User: The target is shikimate kinase from Eubacteriales: MRIIICGLNGAGKSTLGKALAEQLHYEFRDIEDYYFPKTDDKYEYSVLRTEEEVAALLLKDLEENENVVLASVRGNYSKQIEKLFDLAVCIDIPKEIRMARVRKRSNDKFGNRMLPGGDLYESEERFFKMVAARSDDHAKRWLTELSCPVISIDGTAEVATNVEIILKRIDC

The starting minibinder has 81 residues: SEEVEREVQRQIRAAIEEAERVIRELEKASPEQAPYYFYRLAKGYMALRDLGAATESLEAKQDVKDILRTIRAAREAYRKR

The predicted pose of the binder on its target:
């Protein structure tokens, strides 16, 4: 089976996807690894692929691997890719909790530079304000194009609990 | 809905404006500052691509394509210094 774990940034897609893939003995893929190939460059994210390049690599990898869990915000990279998914799992998480995770990630990465008096403070606060102003309602629009089942899970629940829910859905 | 579509287009405009601001900061950035702007532009690129896929507006999709090309060019130009 090819399973997509979808949701907004900070929803826990990669953590859940890795745990599920381990239980199924499936391959795991993260969409970010297609966009940002690992390099020896001094700049993290120094290489950035186009969506067309990502779609081509993703299609080839999905065609070559029948048993895979993909973590991605969305799966509509092409109609061919959309047809390959057997199950879509959407992570629902309250905006406040997701925003707290976004702030924590930035603080872990930048430390005192993003705090009041830091050189990144104004830039990071502007970023948080922009992300907090987002409505989530559009984030699931692409799901209407899927022919496979779509299930929702609670992103605040334990990872093992959500893995069990998904495994039971697969066994039906 | 039309309300959801209007909101997506507002988010696209806000994200484009932010990307343009970050590009101007990258152009002035020291080597010590540059990793932050590379990170922000990479994350902005992905967010804009997802918003572009969500909008029903062909004009907004084109605006997204244009800013994504500008982000790539700005990062490449800095990287080649």
């Amino acid at each position: 089976m090819r399973i997509i774990i979808c949701g907004l940034n900070g929803a826990g897609k990669s953590t859940l996807g890795k745990a599920l893939a381990e239980q199924l003995h499936y391959e795991f893929r993260d969409i970010e690894d297609y966009y940002f190939p690992k390099t020896d460059d001094k700049y993290e994210y120094s290489v950035l692929r186009t969506e067309e390049e990502v779609a081509a690599l993703l299609l080839k990898d999905l065609e070559e691997n029948e048993n895979v869990v993909l973590a991605s915000v969305r799966g509509n990279y092409s109609k061919q890719i959309e047809k390959l998914f057997d199950l879509a799992v959407c992570i629902d998480i309250p905006k406040e909790i997701r925003m707290a995770r976004v702030r924590k990630r930035s603080n872990d990465k930048f430390g005192n530079r993003m705090l009041p008096g830091g050189d990144l403070y104004e830039s990071e606060e502007r970023f948080f304000k922009m992300v907090a102003a987002r409505s989530d309602d559009h984030a699931k629009r692409w799901l209407t194009e899927l022919s496979c089942p779509v299930i929702s899970i609670d992103g605040t629940a334990e990872v093992a609990t959500n893995v069990e829910i998904i495994l039971k859905r697969i066994d039906c | 809905s039309e309300e959801v579509e209007r909101e997506v287009q507002r988010q696209i405009r806000a994200a484009i404006e932010e990307a343009e601001r970050v590009i101007r900061e990258l152009e002035k950035a020291s080597p010590e500052q540059a990793p932050y702007y590379f990170y922000r532009l990479a994350k902005g690129y992905m967010a804009l691509r997802d918003l572009g896929a969500a909008t029903e507006s062909l004009e907004a999709k084109q605006d997204v394509k244009d800013i994504l090309r500008t982000i790539r060019a700005a990062r490449e130009a800095y990287r080649k210094r």

Where do they meet?

Reply: The binder's helix 2 lies across the target's Tyr35, Phe36, Tyr43, Tyr45, Phe110 and Phe127, with salt bridges to Glu32 and Arg74. Helix 1 follows the target from Arg126 to Arg141, and helix 3 meets its loop from Asp41 to Thr50. All structures and outcomes here are computed from models of the interface, not measured.

User: What does A34I/Y36L/R72K do?

Reply: It gives a large predicted loss. Binder Leu36 still touches target Phe110 and Leu120 but gives up tyrosine's contact with Ser123 and hydrogen bond to Glu124. The other two positions keep their partners, making Y36L the likeliest cause.

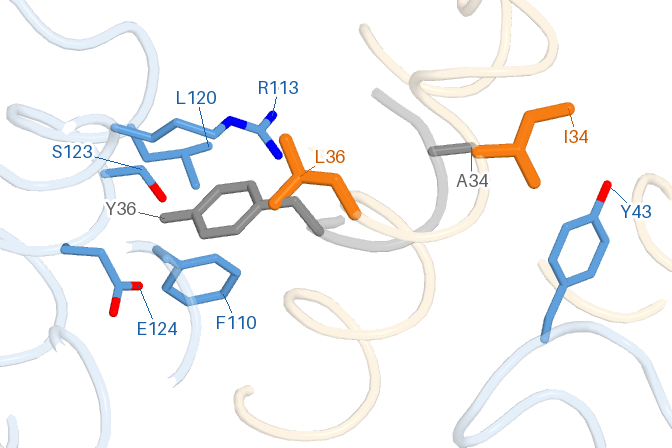
Y36L and A34I near target Tyr43, Phe110 and Glu124, with old side chains gray, new ones orange and target residues blue. These views use one predicted model apiece and draw its polar contacts as dashes; the description keeps to bonds found in a majority of the models.

User: And A34L/Y39R?

Reply: It scores far below the start and cannot be placed reliably. Binder Tyr39 normally rests against target Tyr45, Lys109 and Phe110, where arginine's charge may be unwelcome.

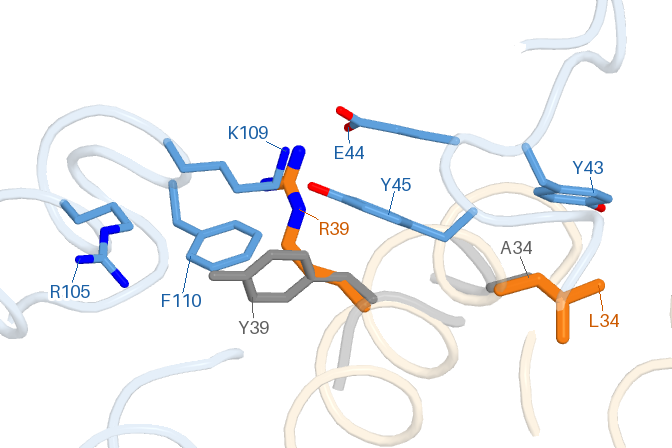
Y39R and A34L overlaid on the earlier pose, near target Tyr43, Tyr45 and Phe110.

User: What about Y39L/R75K?

Reply: Predicted affinity decreases sharply. The binder loses both Tyr39's ring and Arg75, which hydrogen-bonds to the backbone of target Tyr45. Without a dependable pose, the cause stays open.

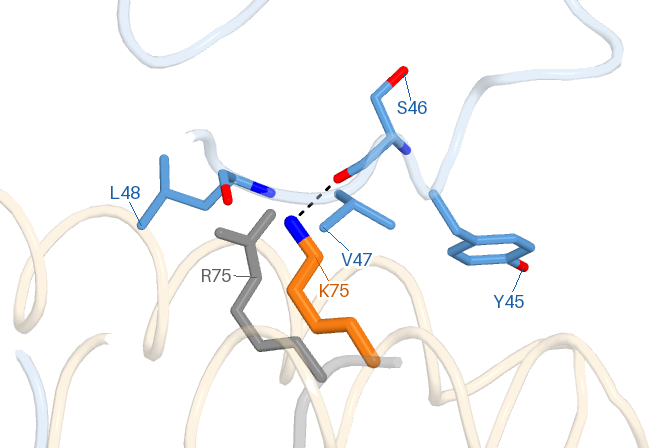
R75K beside target Tyr45, Ser46 and Leu48.

User: How does Y36V/D50Q/R79Y fare?

Reply: It is a much poorer predicted binder, with uncertain placement. Besides Tyr36, the binder gives up Asp50 and Arg79, whose charges pair with target Arg74 and Asp41. Any of these could matter.

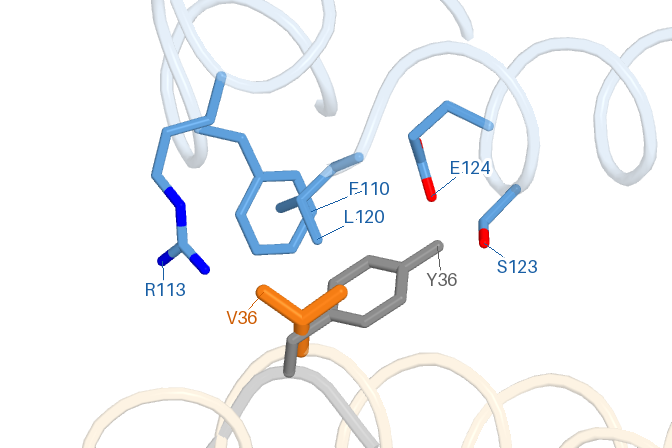
Y36V overlaid on the earlier pose, near target Phe110, Leu120 and Glu124.

User: And R40S/A47R?

Reply: The predicted loss is large, and no trustworthy pose emerges. Serine probably cannot reach target Phe127 as binder Arg40 does, while the new Arg47 may repel target Arg134.

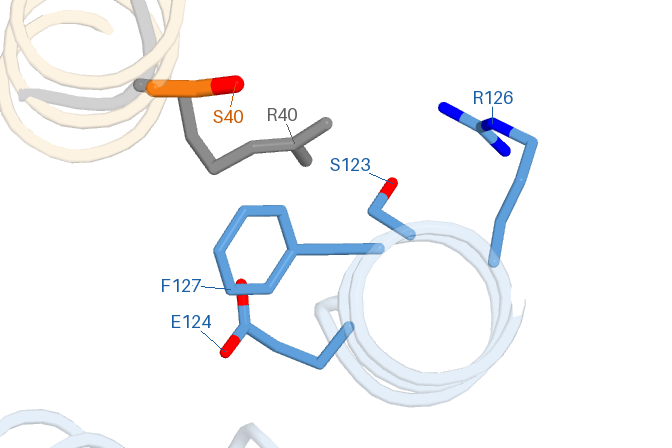
R40S overlaid on the earlier pose, near target Glu124 and Phe127.

User: What happens with V4A?

Reply: It scores about level with the start. On helix 1, binder Val4 touches target Asp137, His138 and Arg141, while alanine only grazes His138, so this packing seems dispensable.

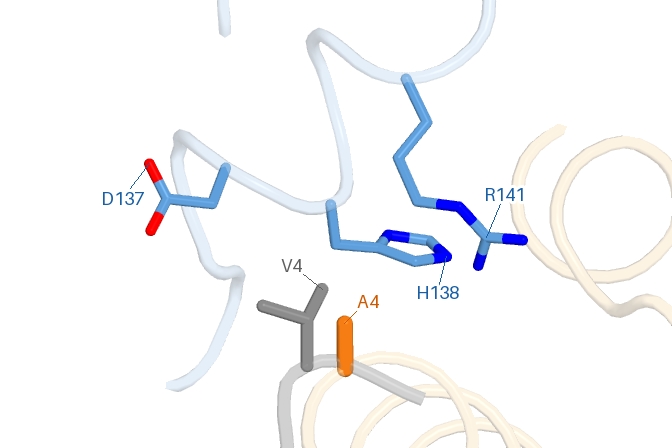
V4A beside target Asp137, His138 and Arg141.

User: And E7Y/Q11H/D50W?

Reply: The modelled interface deteriorates. Binder Tyr7 and His11 add hydrogen bonds to the target backbone, but Trp50, though still against target Val73 and Arg74, cannot form aspartate's salt bridge. Binder Glu5 also loses its bridge to target Arg141. These losses may outweigh the additions.

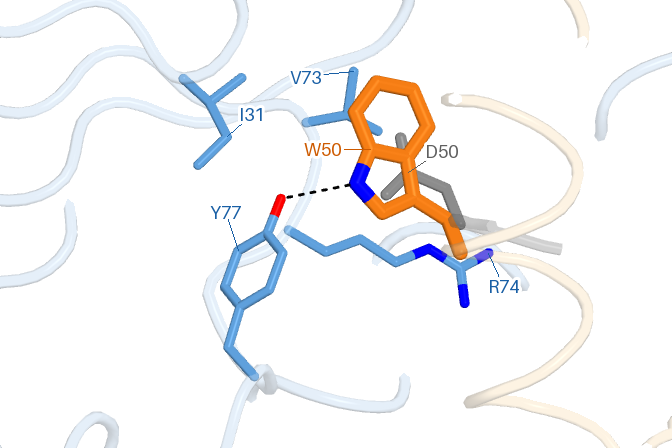
D50W beside target Val73 and Arg74.

User: What does V8N/M46F change?

Reply: Predicted affinity is essentially unchanged, so the start remains the running best. Binder Asn8 adds a hydrogen bond to target His138, and Phe46 trades methionine's contact with target Phe36 for Ile31. Gains and losses apparently balance.

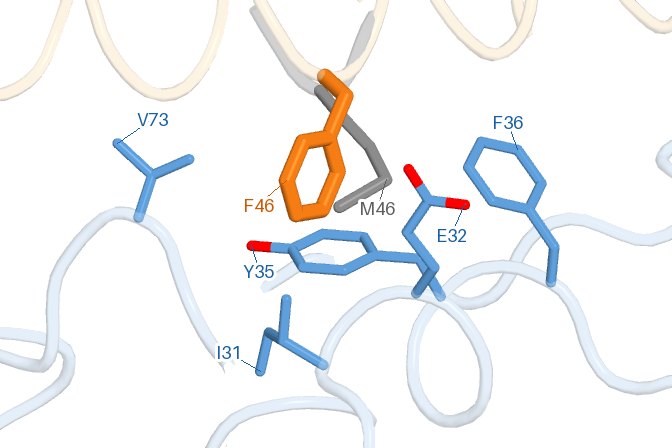
M46F among target Ile31, Glu32, Tyr35 and Phe36.

User: And F38W/Y39A?

Reply: The modelled interface deteriorates badly. Neither new residue holds a lasting contact, whereas the original helix 2 rings cover target Tyr43, Tyr45, Lys109 and Phe110. Alanine is probably too small, and tryptophan may fit poorly.

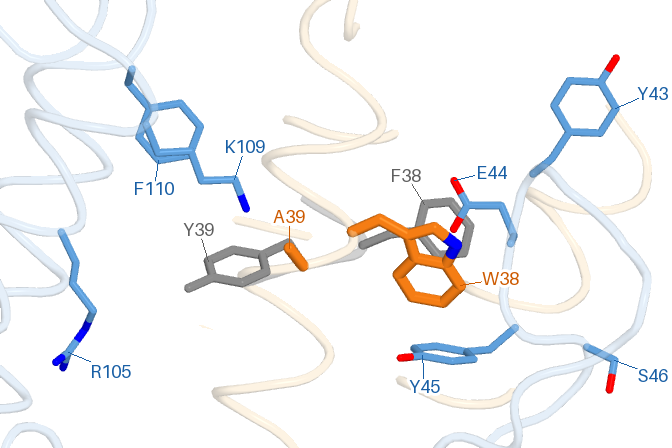
F38W and Y39A near target Tyr43, Tyr45 and Phe110.

User: What about Y78S?

Reply: It brings a predicted gain and becomes the running best. Binder Tyr78, on helix 3, only brushes target Tyr43, and serine makes no stable contact. The benefit may be indirect: binder Lys43 gains a hydrogen bond to target Tyr45, and binder Arg72 one to the backbone of target Arg49.

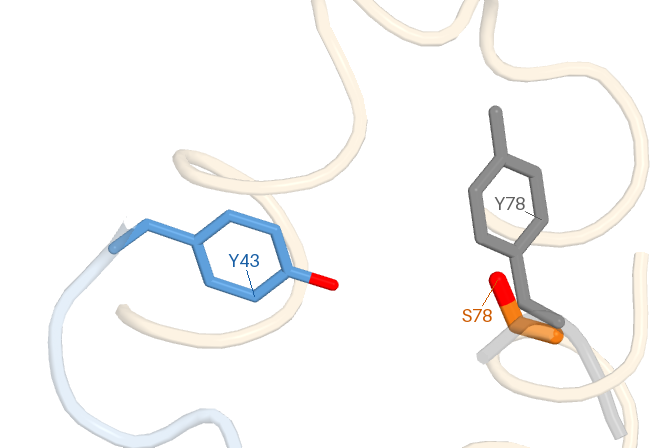
Y78S beside target Tyr43.

User: How does V8N/R72D do on that background?

Reply: It scores about the same and is not kept. Binder Asn8 stays against target His138, while Asp72 loses arginine's hydrogen bonds to the backbone of target Leu48 and Arg49, suggesting that they contribute little.

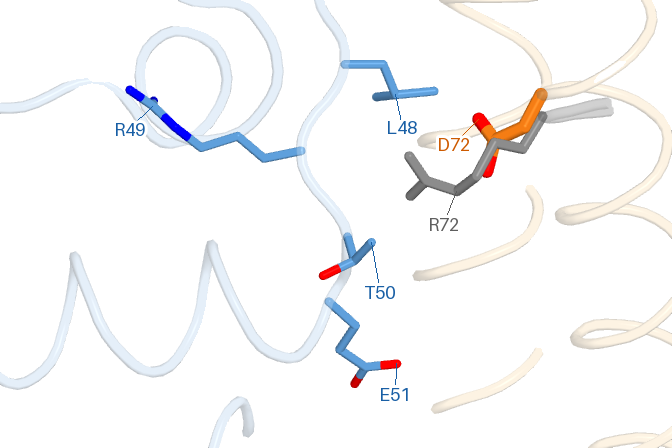
R72D near target Leu48, Arg49 and Glu51.

User: And Y36S/Y39W/R72L?

Reply: This step scores far below the running best. Binder Trp39 retains tyrosine's partners, and Leu72 sheds bonds that seem expendable. Suspicion falls on binder Ser36, which bonds to target Arg113 but abandons Phe110, Ser123 and Glu124.

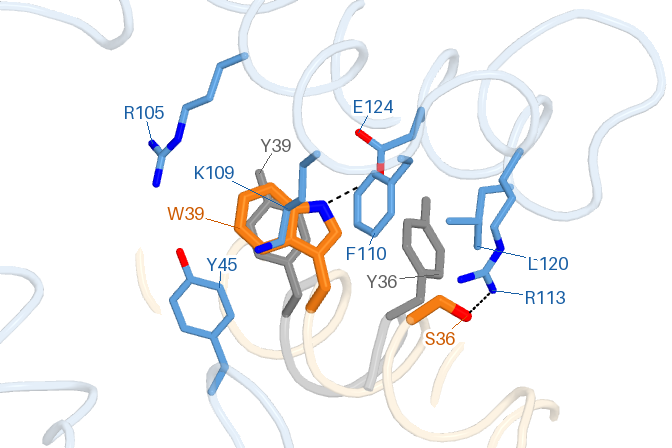
Y39W and Y36S near target Phe110, Arg113 and Glu124.

User: What does R40K do?

Reply: Predicted affinity decreases steeply. Binder Lys40 preserves the salt bridge to target Glu124 but loses Phe127, and some distant contacts go too. Charge alone seems insufficient; arginine's flat guanidinium group probably suits the aromatic ring better.

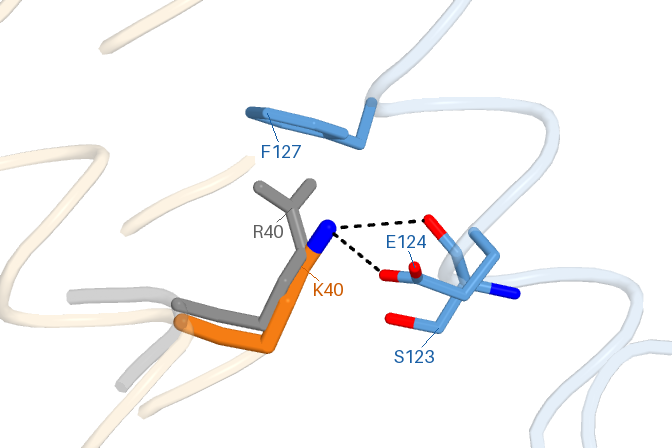
R40K beside target Ser123, Glu124 and Phe127.

User: And E18K/K43R?

Reply: The result is a far poorer predicted binder. Reversing binder Glu18's charge removes its salt bridge to target Arg126. Binder Arg43 still pairs with target Glu32 and reaches Phe127, but approaches the positive Arg105. Either electrostatic change could be responsible.

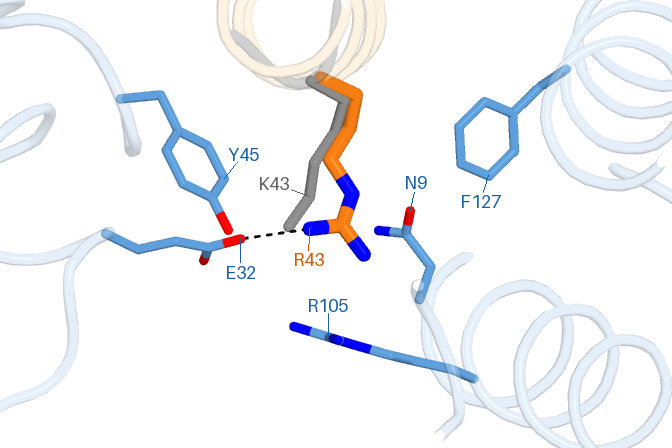
K43R among target Glu32, Arg105 and Phe127.

User: What about Q11E/F38N?

Reply: The modelled interface improves, and both mutations join the running best. Binder Glu11 keeps glutamine's hydrogen bond to target His138 and adds a salt bridge to Arg134, plausibly suiting this basic patch. Binder Asn38 adds a hydrogen bond to target Tyr43. Their contributions are not separated.

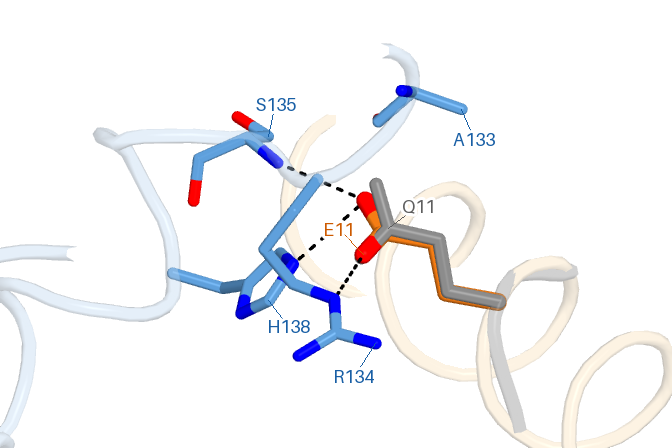
Q11E beside target Arg134, Ser135 and His138.

User: And N38F/R49A/R75S?

Reply: Predicted affinity increases, making this the running best. Binder Ala49 gives up arginine's salt bridge to target Glu51, but touches Tyr35 and removes a positive charge near Arg74, perhaps easing repulsion. The binder's restored Phe38 meets target Tyr43 and Ser46, and its Ser75 keeps a hydrogen bond to the Ser46 backbone. No single mutation can be credited.

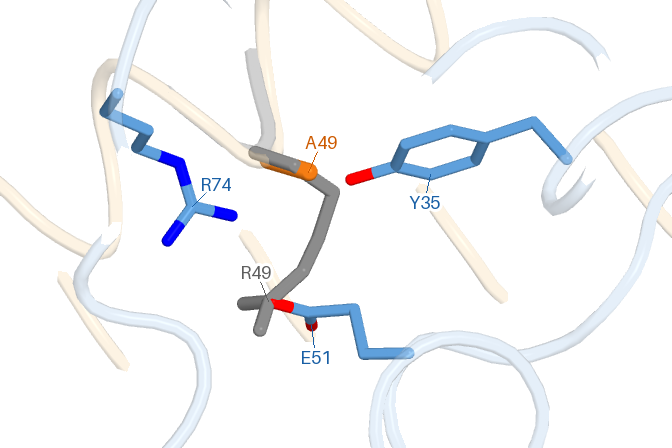
R49A among target Tyr35, Glu51 and Arg74.

User: How does R21I/A49G fare?

Reply: It produces a large predicted loss. Binder Ile21 removes a like charge near target Arg126 but also loses the contact. Binder Gly49 exchanges alanine's contacts with target Tyr35 and Glu51 for a backbone hydrogen bond to Arg74. The whole binder shifts, possibly because glycine loosens helix 2.

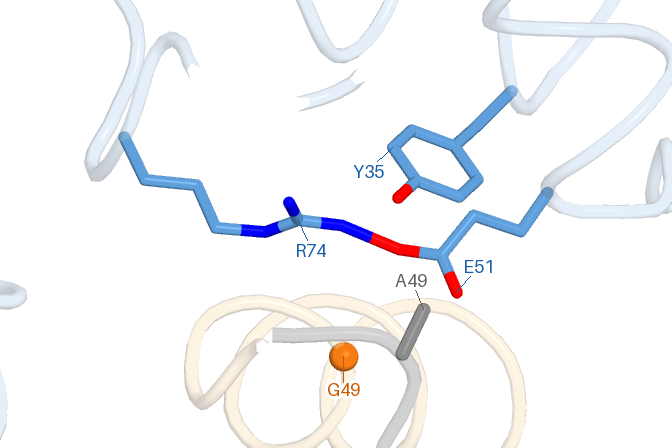
A49G near target Tyr35, Glu51 and Arg74.

User: Where does that leave the design?

Reply: The best overall carries Q11E/R49A/R75S/Y78S and scores far above the start, with a confidently predicted interface: SEEVEREVQREIRAAIEEAERVIRELEKASPEQAPYYFYRLAKGYMALADLGAATESLEAKQDVKDILRTIRAASEASRKR

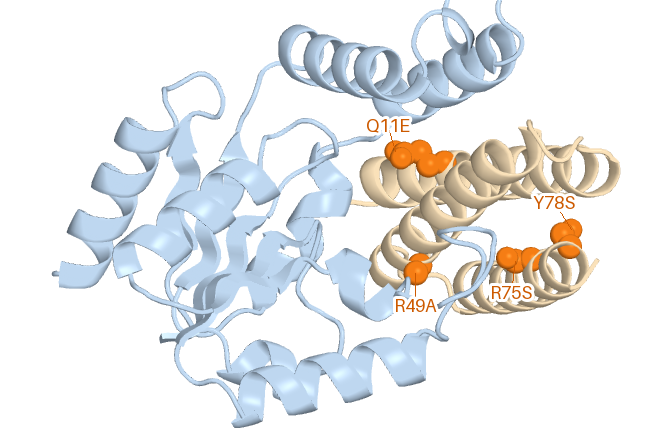
The final complex, with the target pale blue, the binder pale orange and side chains differing from the start as orange spheres.

User: What does this target want from a binder?

Reply: The predictions favor a helix 2 carrying Arg40 against target Glu124 and Phe127, Tyr36 spanning target Phe110 and Glu124, and an aromatic residue at 39 against target Tyr45 and Phe110. Of these, only Arg40 is tested alone. They also favor complementary charges: binder Glu11, Glu18 and Asp50 facing target Arg134, Arg126 and Arg74, and binder Lys43 facing target Glu32.

Small side chains appear to suit binder positions 49, 75 and 78, while 4, 8, 46 and 72 tolerate some change. The predictions argue against lysine at 40 and, less certainly because the mutations come in groups, against nonaromatic residues at 36 or 39, extra positive charge near the target's arginines, and glycine at 49.